Target, a B12-binding domain-containing protein from Streptomycetaceae: MRPIQSRAKRILLSTVSSDSHTWNLVFLQLLLEERGYEVVNLGPCVPDAELVEQVRVQRPDAVVISSVNGHGHIDGRRLIRTLRADGDPALAAVPVMIGGKLGIQGAAQSHLADELVAEGFDAVFTDGADPAEFGTALQRMTGQRPRIAGVAA

Starting design, a minibinder of 67 residues: MSPASFRMTASVLAELSRRAEGTDDGREVLALYRDVMASGSFTPAQKRAARELYEALAEKYDLGEFR

Predicted complex (target, then binder):
Amino acid sequence: MRPIQSRAKRILLSTVSSDSHTWNLVFLQLLLEERGYEVVNLGPCVPDAELVEQVRVQRPDAVVISSVNGHGHIDGRRLIRTLRADGDPALAAVPVMIGGKLGIQGAAQSHLADELVAEGFDAVFTDGADPAEFGTALQRMTGQRPRIAGVAA
Amino acid sequence: MSPASFRMTASVLAELSRRAEGTDDGREVLALYRDVMASGSFTPAQKRAARELYEALAEKYDLGEFR
């Protein structure tokens, strides 16, 4: 008899509205699935309103935003303000992290990250961030590490 | 994995195989791509293989992606 498992934590994986890159999303999806998360991948070029609606519908345990086009700070600020201003308390409180290239060439990434945290992101990761820190933050935000059930299914 | 996620993941393999064409890396990527296209899905082992290939090869072949 297989042991009873708690359900896998659900991650809503998305990008910002101006970012058409797909490679980062595919990598993150595969990595998160490997670690036992259930992933709902919204794909590239996600409008803010679509992200908000998907959080409402999917009720994810966390939202992970990846942006590699250099607009992550500008688009991220607008997105988080929209999400936190929603009248649904769950949307106002859902954990959200963003990672990747936050600004254009020459921008100080740590300063932009600090501004994003001040705006309401729960964690912010720049280029070159330690992947272990990403995993640790996600575990903290979702409440517990999902246990991978056997592969028999 | 949804049909949309399958297409995204498969398209990454296809692009990587094109950039690495003519190399041992490209042949490995292409073999995985062909297997998943024939079956229409990724097994857990194939998902791990895809992630590992992306991680090992993305910078080498200028995928221009997060890493």

The site centres on a target helix that presents a hydrophobic face of Trp23, Val26, Phe27 and Leu30, with the acidic Glu33 and Glu34 at one end. The binder's first and third helices lie against this face, and its C-terminal tail reaches the target's His21, Trp23 and Asn24. All structures and outcomes described here come from a structural model, so they are plausible predictions that no experiment has checked.

Step 1 changes the binder's Arg51 to Asn and Glu65 to Ser, and the modelled interaction gets much weaker. Arg51, in the third helix, lies across the target's Phe27 and Leu30 and forms a salt bridge with Glu34, while Glu65 in the tail touches the target's His21. The variant has no reliable placement. Short, neutral Asn probably supplies neither the reach nor the charge of Arg, although Ser65 may share the blame.

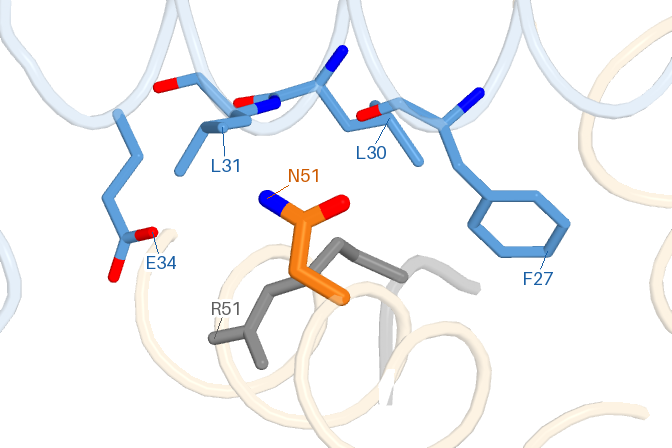
Arg51 to Asn beside the target's Phe27, Leu30, Leu31 and Glu34, with the old side chain gray, the new one orange and target residues blue. Each close-up shows one of several predicted models, with close polar atoms joined by dashes; the text goes by what most predictions agree on, which may be fewer bonds.

Step 2, Lys47 to Trp with Phe66 to Asn, brings a large predicted loss. In the starting design, Lys47 rests on the target's Leu30 and pairs with Glu33, and Phe66 meets the target's Asn24. The model cannot settle on a complex for the variant. Losing either a charge pair or an aromatic ring could account for this.

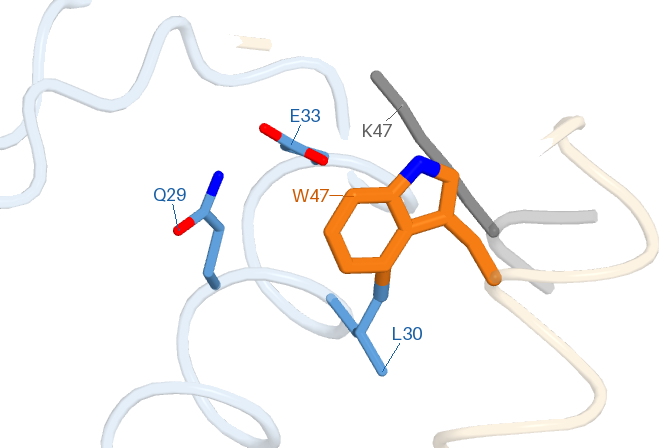
Lys47 to Trp near the target's Gln29, Leu30 and Glu33.

Step 3 takes Arg51 to His and Glu55 to Met, which is predicted to impair binding severely. Both original side chains touch the target's Phe27, and the new ones cannot be assessed because the docking is uncertain. His is shorter than Arg and mostly uncharged, so the salt bridge to the target's Glu34 is a likely casualty. The starting design remains the working design.

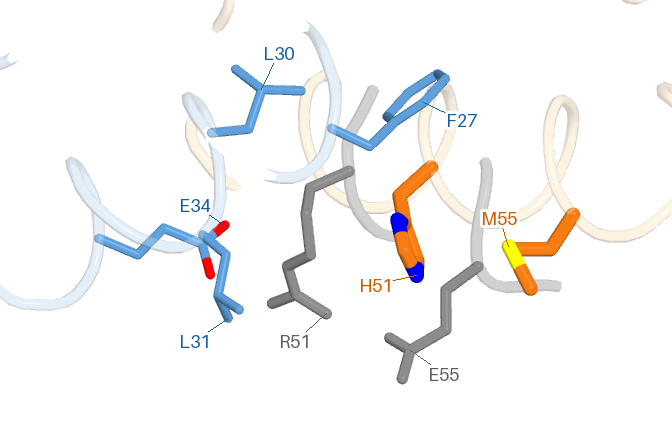
Arg51 to His and Glu55 to Met with the target's Phe27, Leu30, Leu31 and Glu34.

In step 4, Leu63 goes to Phe and Glu65 to Leu, and the modelled interaction gets stronger. Phe63 keeps the contact that Leu made with the target's Trp23, while position 65 moves from the target's His21 to Phe27. The binder's Leu16 also comes against Trp23. A more hydrophobic tail seems to suit these aromatic rings, though the two contributions cannot be separated. Both replacements enter the working design.

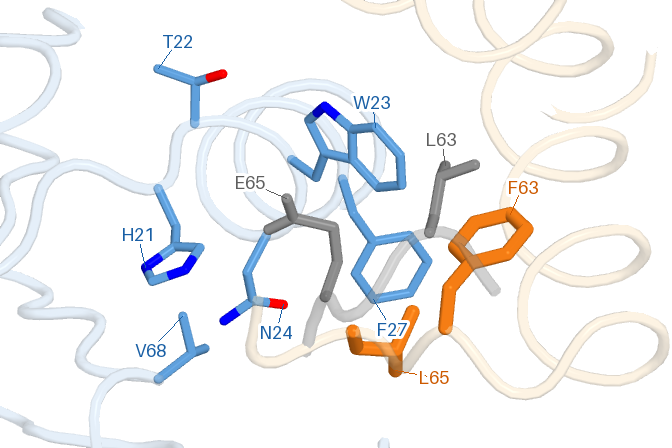
Glu65 to Leu and Leu63 to Phe among target residues including His21, Trp23, Asn24 and Phe27.

Step 5 changes Asp62 to Glu and Leu65 to Trp, for a predicted gain. Neither acid at position 62 holds a lasting contact with the target. Where Leu65 touched Phe27, Trp65 settles into a pocket lined by the target's Asn24, Leu28, Ile98, Gly99, Gly100 and Phe134, and its backbone hydrogen-bonds to Asn24 and Gly128. The binder's Phe66 now lies against the target's Phe27 and Leu28.

Glycines leave room for a broad, flat ring, so Trp65 is the likelier source of the gain, although it is not tested alone. Both replacements are carried forward.

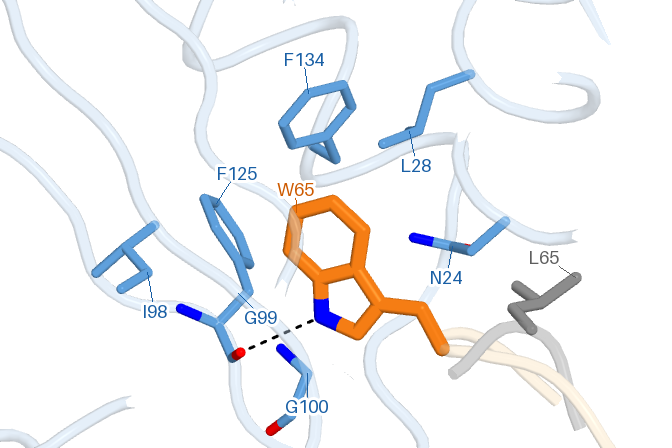
Leu65 to Trp among target residues including Asn24, Leu28, Gly99, Gly100 and Phe134, with the old binder superimposed on the new pose.

With step 6, Thr9 to Leu and Glu55 to Leu, the modelled interaction weakens sharply. Thr9, in the first helix, sits against the target's Val26 and Leu30, and Glu55 against its Phe27. Leu might seem a natural partner for these residues, yet no dependable complex emerges. Crowding at position 9 is one possibility, and added hydrophobicity alone is evidently not enough.

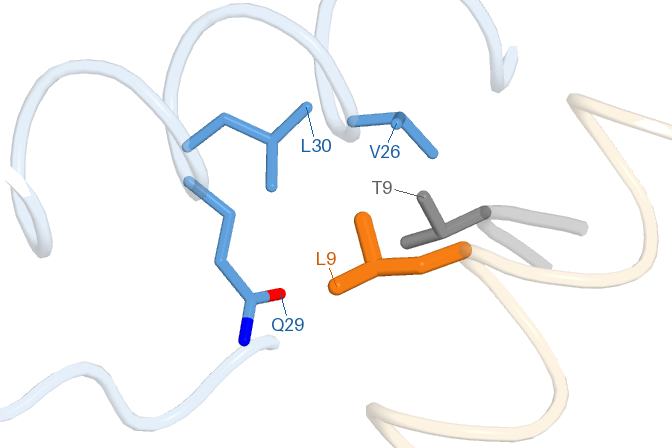
Thr9 to Leu next to the target's Val26, Gln29 and Leu30.

Step 7, Glu15 to Asp and Glu55 to Arg, is predicted to impair binding. Asp15 preserves both the hydrogen bond and the side-chain contact that Glu15 makes with the target's Trp23. Arg55 stays on the target's Phe27 and also reaches Pro131, and the binder's Arg48 gains a salt bridge to the target's Glu34. These contacts do not explain the loss, and the working design is unchanged.

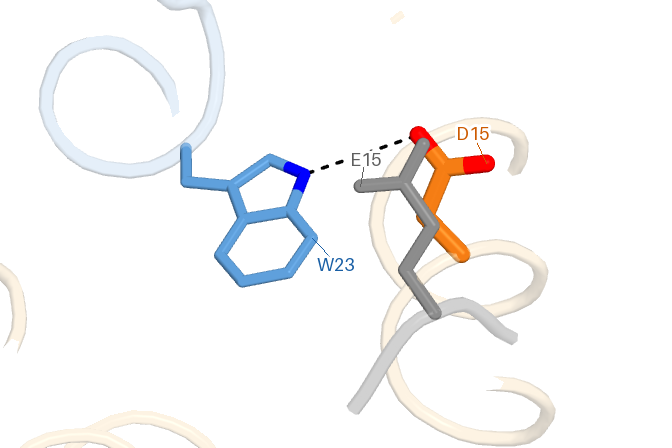
Glu15 to Asp beside the target's Trp23.

Step 8 returns Phe63 to Leu and changes Phe66 to Lys, at a large predicted loss. Position 63 touches the target's Trp23 either way. Phe66, however, nestles among the target's Phe27, Leu28, Ala129, Asp130, Pro131 and Phe134, whereas Lys66 only grazes Asp127 and Pro131. Hydrogen bonds from the binder's Glu15 to Trp23 and from its Tyr54 to the Asn24 backbone also disappear. The main cost is probably a flexible, charged chain failing to cover a largely hydrophobic patch.

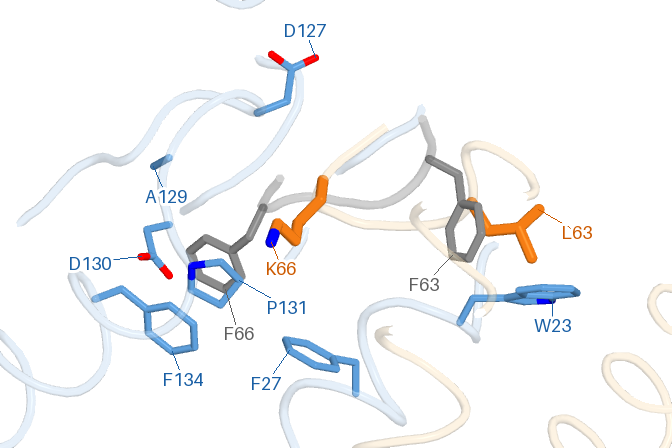
Phe66 to Lys and Phe63 to Leu with target residues including Trp23, Phe27, Asp127, Pro131 and Phe134.

Step 9 changes Glu15 to Asn and Arg19 to Gln, and the modelled interaction gets weaker. Both positions are in the first helix, facing the target's Trp23. Gln19 makes fuller contact with the ring than Arg19 does, but Asn15 loses the hydrogen bond made by Glu15. That may contribute, though the step 7 variant keeps the bond and also falls short.

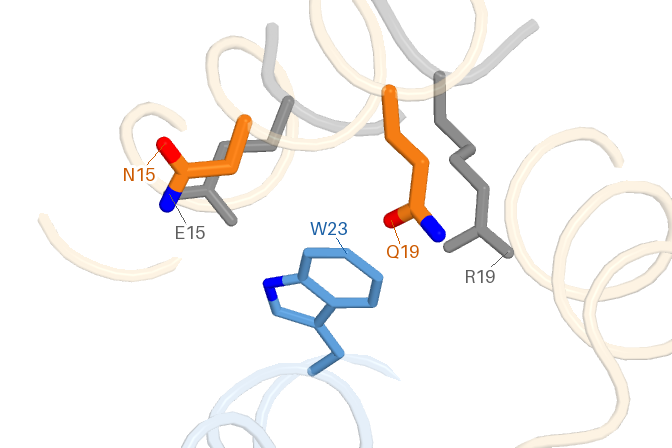
Glu15 to Asn and Arg19 to Gln around the target's Trp23.

A large predicted loss follows Thr9 to Trp and Arg48 to Ala in step 10. The model finds no convincing arrangement of the two proteins. Trp is far bulkier than the Thr that fits against the target's Val26 and Leu30, and Ala removes a positive side chain that touches its Glu34. Together with step 6, this suggests limited room at position 9, though each result involves another replacement.

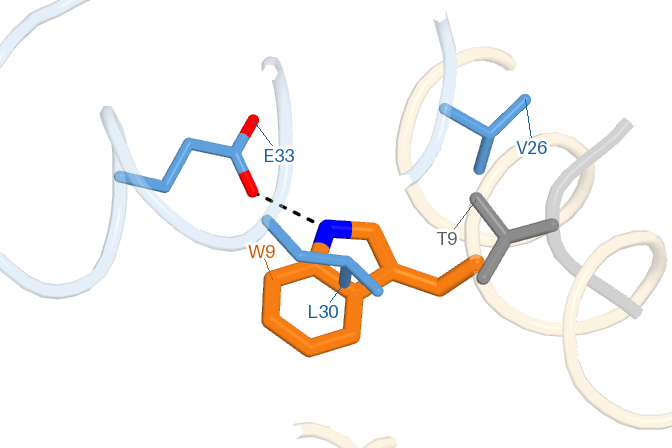
Thr9 to Trp near the target's Val26, Leu30 and Glu33.

Step 11, Arg48 to His with Phe66 to Tyr, weakens the modelled interaction. His48 stays against the target's Glu34 and adds a hydrogen bond to it. Tyr66 leaves the hydrophobic patch and merely brushes the target's Gly128, while the binder's Trp65 and Tyr54 lose their hydrogen bonds to the backbone of Gly128 and Asn24, respectively. The added hydroxyl may be hard to bury where Phe sits, unsettling the tail.

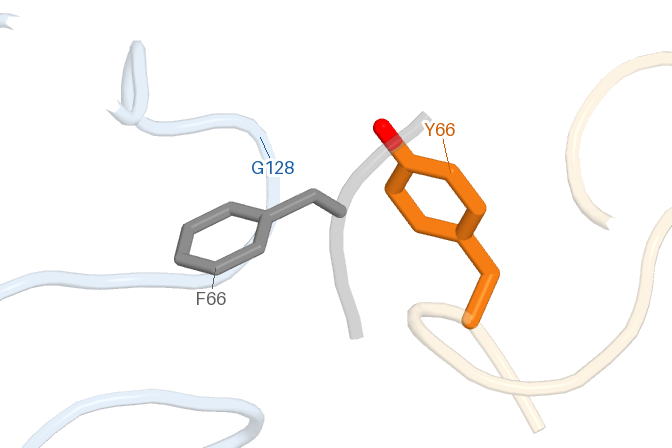
Phe66 to Tyr near the target's Gly128, with the old binder superimposed on the new pose.

In step 12, Lys47 to Met and Arg67 to His are predicted to impair binding. Met47 keeps the contact with the target's Leu30 but cannot form the salt bridge to Glu33, and His67 gives up the terminal contact with the target's Gly128. The binder's Met8 and Phe66 also slip away from the target's Thr22 and Leu28, respectively. The charge of Lys47 plausibly matters, since Met imitates only its nonpolar stem.

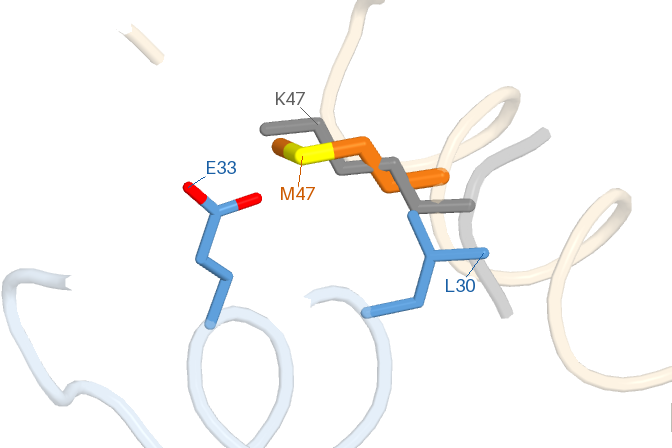
Lys47 to Met beside the target's Leu30 and Glu33.

Step 13 changes Leu16 to Glu and Phe66 to Leu, and the modelled interaction becomes far weaker. The variant cannot be positioned with any certainty. Glu introduces a charge where Leu16 lies against the target's Trp23, and Leu offers less surface than Phe to the patch around the target's Phe27, Pro131 and Phe134. Either could be responsible.

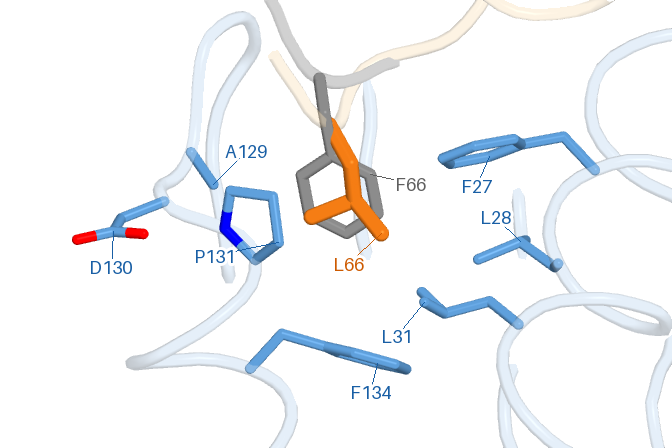
Phe66 to Leu with target residues including Phe27, Leu28, Pro131 and Phe134.

Step 14, Met8 to Phe and Phe66 to Glu, gives a large predicted loss, with no trustworthy binding geometry. Met8 touches the target's Thr22, Val26 and Gly43, where a rigid ring may fit less readily. Glu66 would bring a negative charge to a hydrophobic patch beside the target's Asp130. The working design is still that of step 5.

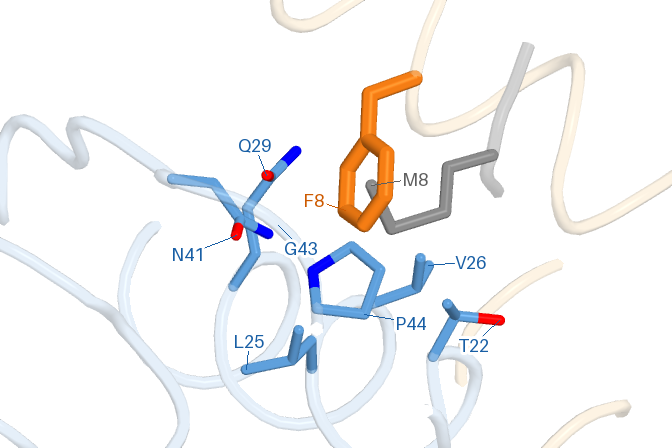
Met8 to Phe among target residues including Thr22, Val26, Asn41 and Gly43.

Step 15 changes Met8 to Arg and Tyr61 to Asp, and is predicted to improve binding. Arg8 only skims the target's Val26, Asn41, Leu42 and Gly43, and position 61 has no persistent target contact before or after. Elsewhere, the binder's Ala50, Glu62 and Phe63 gain contacts with the target's Leu30, Trp23 and Phe27, respectively. The hydrogen bonds from Glu15 to Trp23 and from Tyr54 to Asn24 are lost, as is the contact of Arg51 with the target's Leu31.

The benefit may come from the binder reseating itself, but the contacts offer no clear explanation. Both replacements join the working design.

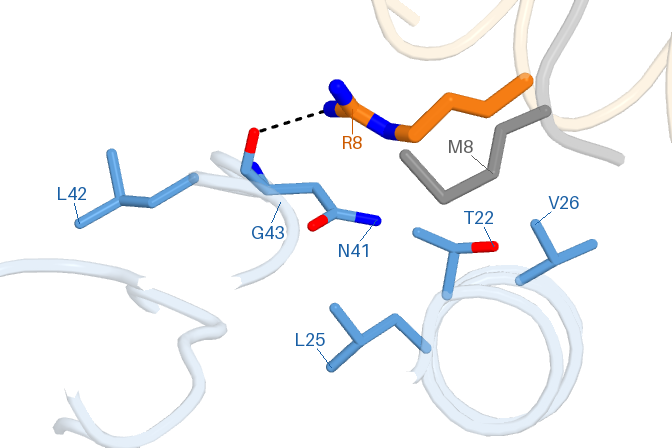
Met8 to Arg near target residues including Val26, Asn41, Leu42 and Gly43.

With Val12 to Ala and Phe63 to Trp in step 16, the modelled interaction gets much weaker. Val12 spans the target's Trp23 and Val26, while Ala12 reaches only Val26. Trp63 keeps the contact with the target's Phe27. The binder's Ala50 leaves Leu30, and its Arg51, Tyr54 and Ala58 pick up the target's Leu31, Val26 and Trp23, respectively. A gap at position 12 or extra bulk at 63 may shift the helices into a poorer fit.

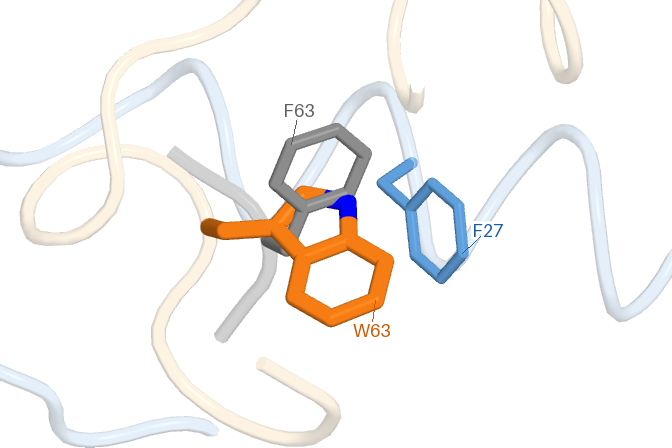
Phe63 to Trp beside the target's Phe27.

The best design overall is the working design from step 15, which carries Met8 to Arg, Tyr61 to Asp, Asp62 to Glu, Leu63 to Phe and Glu65 to Trp. Its interface is modelled with confidence and represents a large predicted gain over the start.

Final design: MSPASFRRTASVLAELSRRAEGTDDGREVLALYRDVMASGSFTPAQKRAARELYEALAEKDEFGWFR

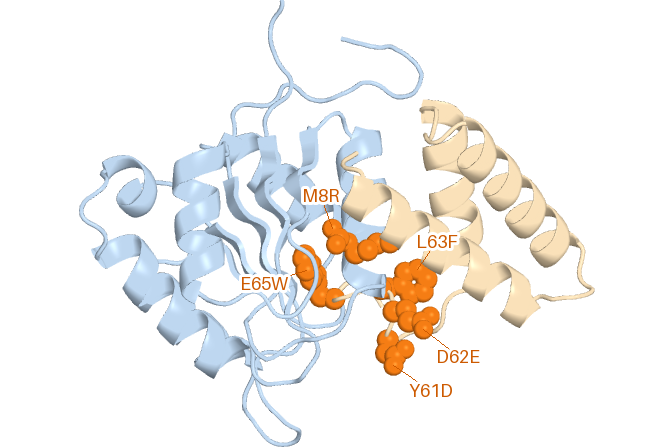
The whole final complex, with the target pale blue, the binder pale orange and side chains that differ from the start shown as orange spheres.

The predictions favor a binder with an aromatic tail. Trp65 fills the target pocket formed by Leu28, Gly99, Gly100, Phe125 and Phe134, with backbone hydrogen bonds to Gly128 and Ala129. Phe66 covers the adjoining hydrophobic patch, and Phe63 rests on the target's Phe27. Every variant with Asn, Lys, Tyr, Leu or Glu at position 66 fares worse.

Along the target helix, the predictions favor a close fit, with the binder's small Thr9 against Val26 and Leu30, and its Val12, Glu15, Leu16 and Tyr54 around Trp23. They also favor long, positive side chains at binder positions 47 and 51, which lie along the hydrophobic face and pair with the target's Glu33 and Glu34. Positions 8 and 61 accept charged residues, at least as Arg and Asp together.

The changes to avoid appear to be enlarging Thr9, shrinking Val12, putting a charge at position 16, neutralizing Lys47 or Arg51, and replacing Phe66 or Glu55. Because all replacements are tested in pairs, each of these single-position preferences remains an inference.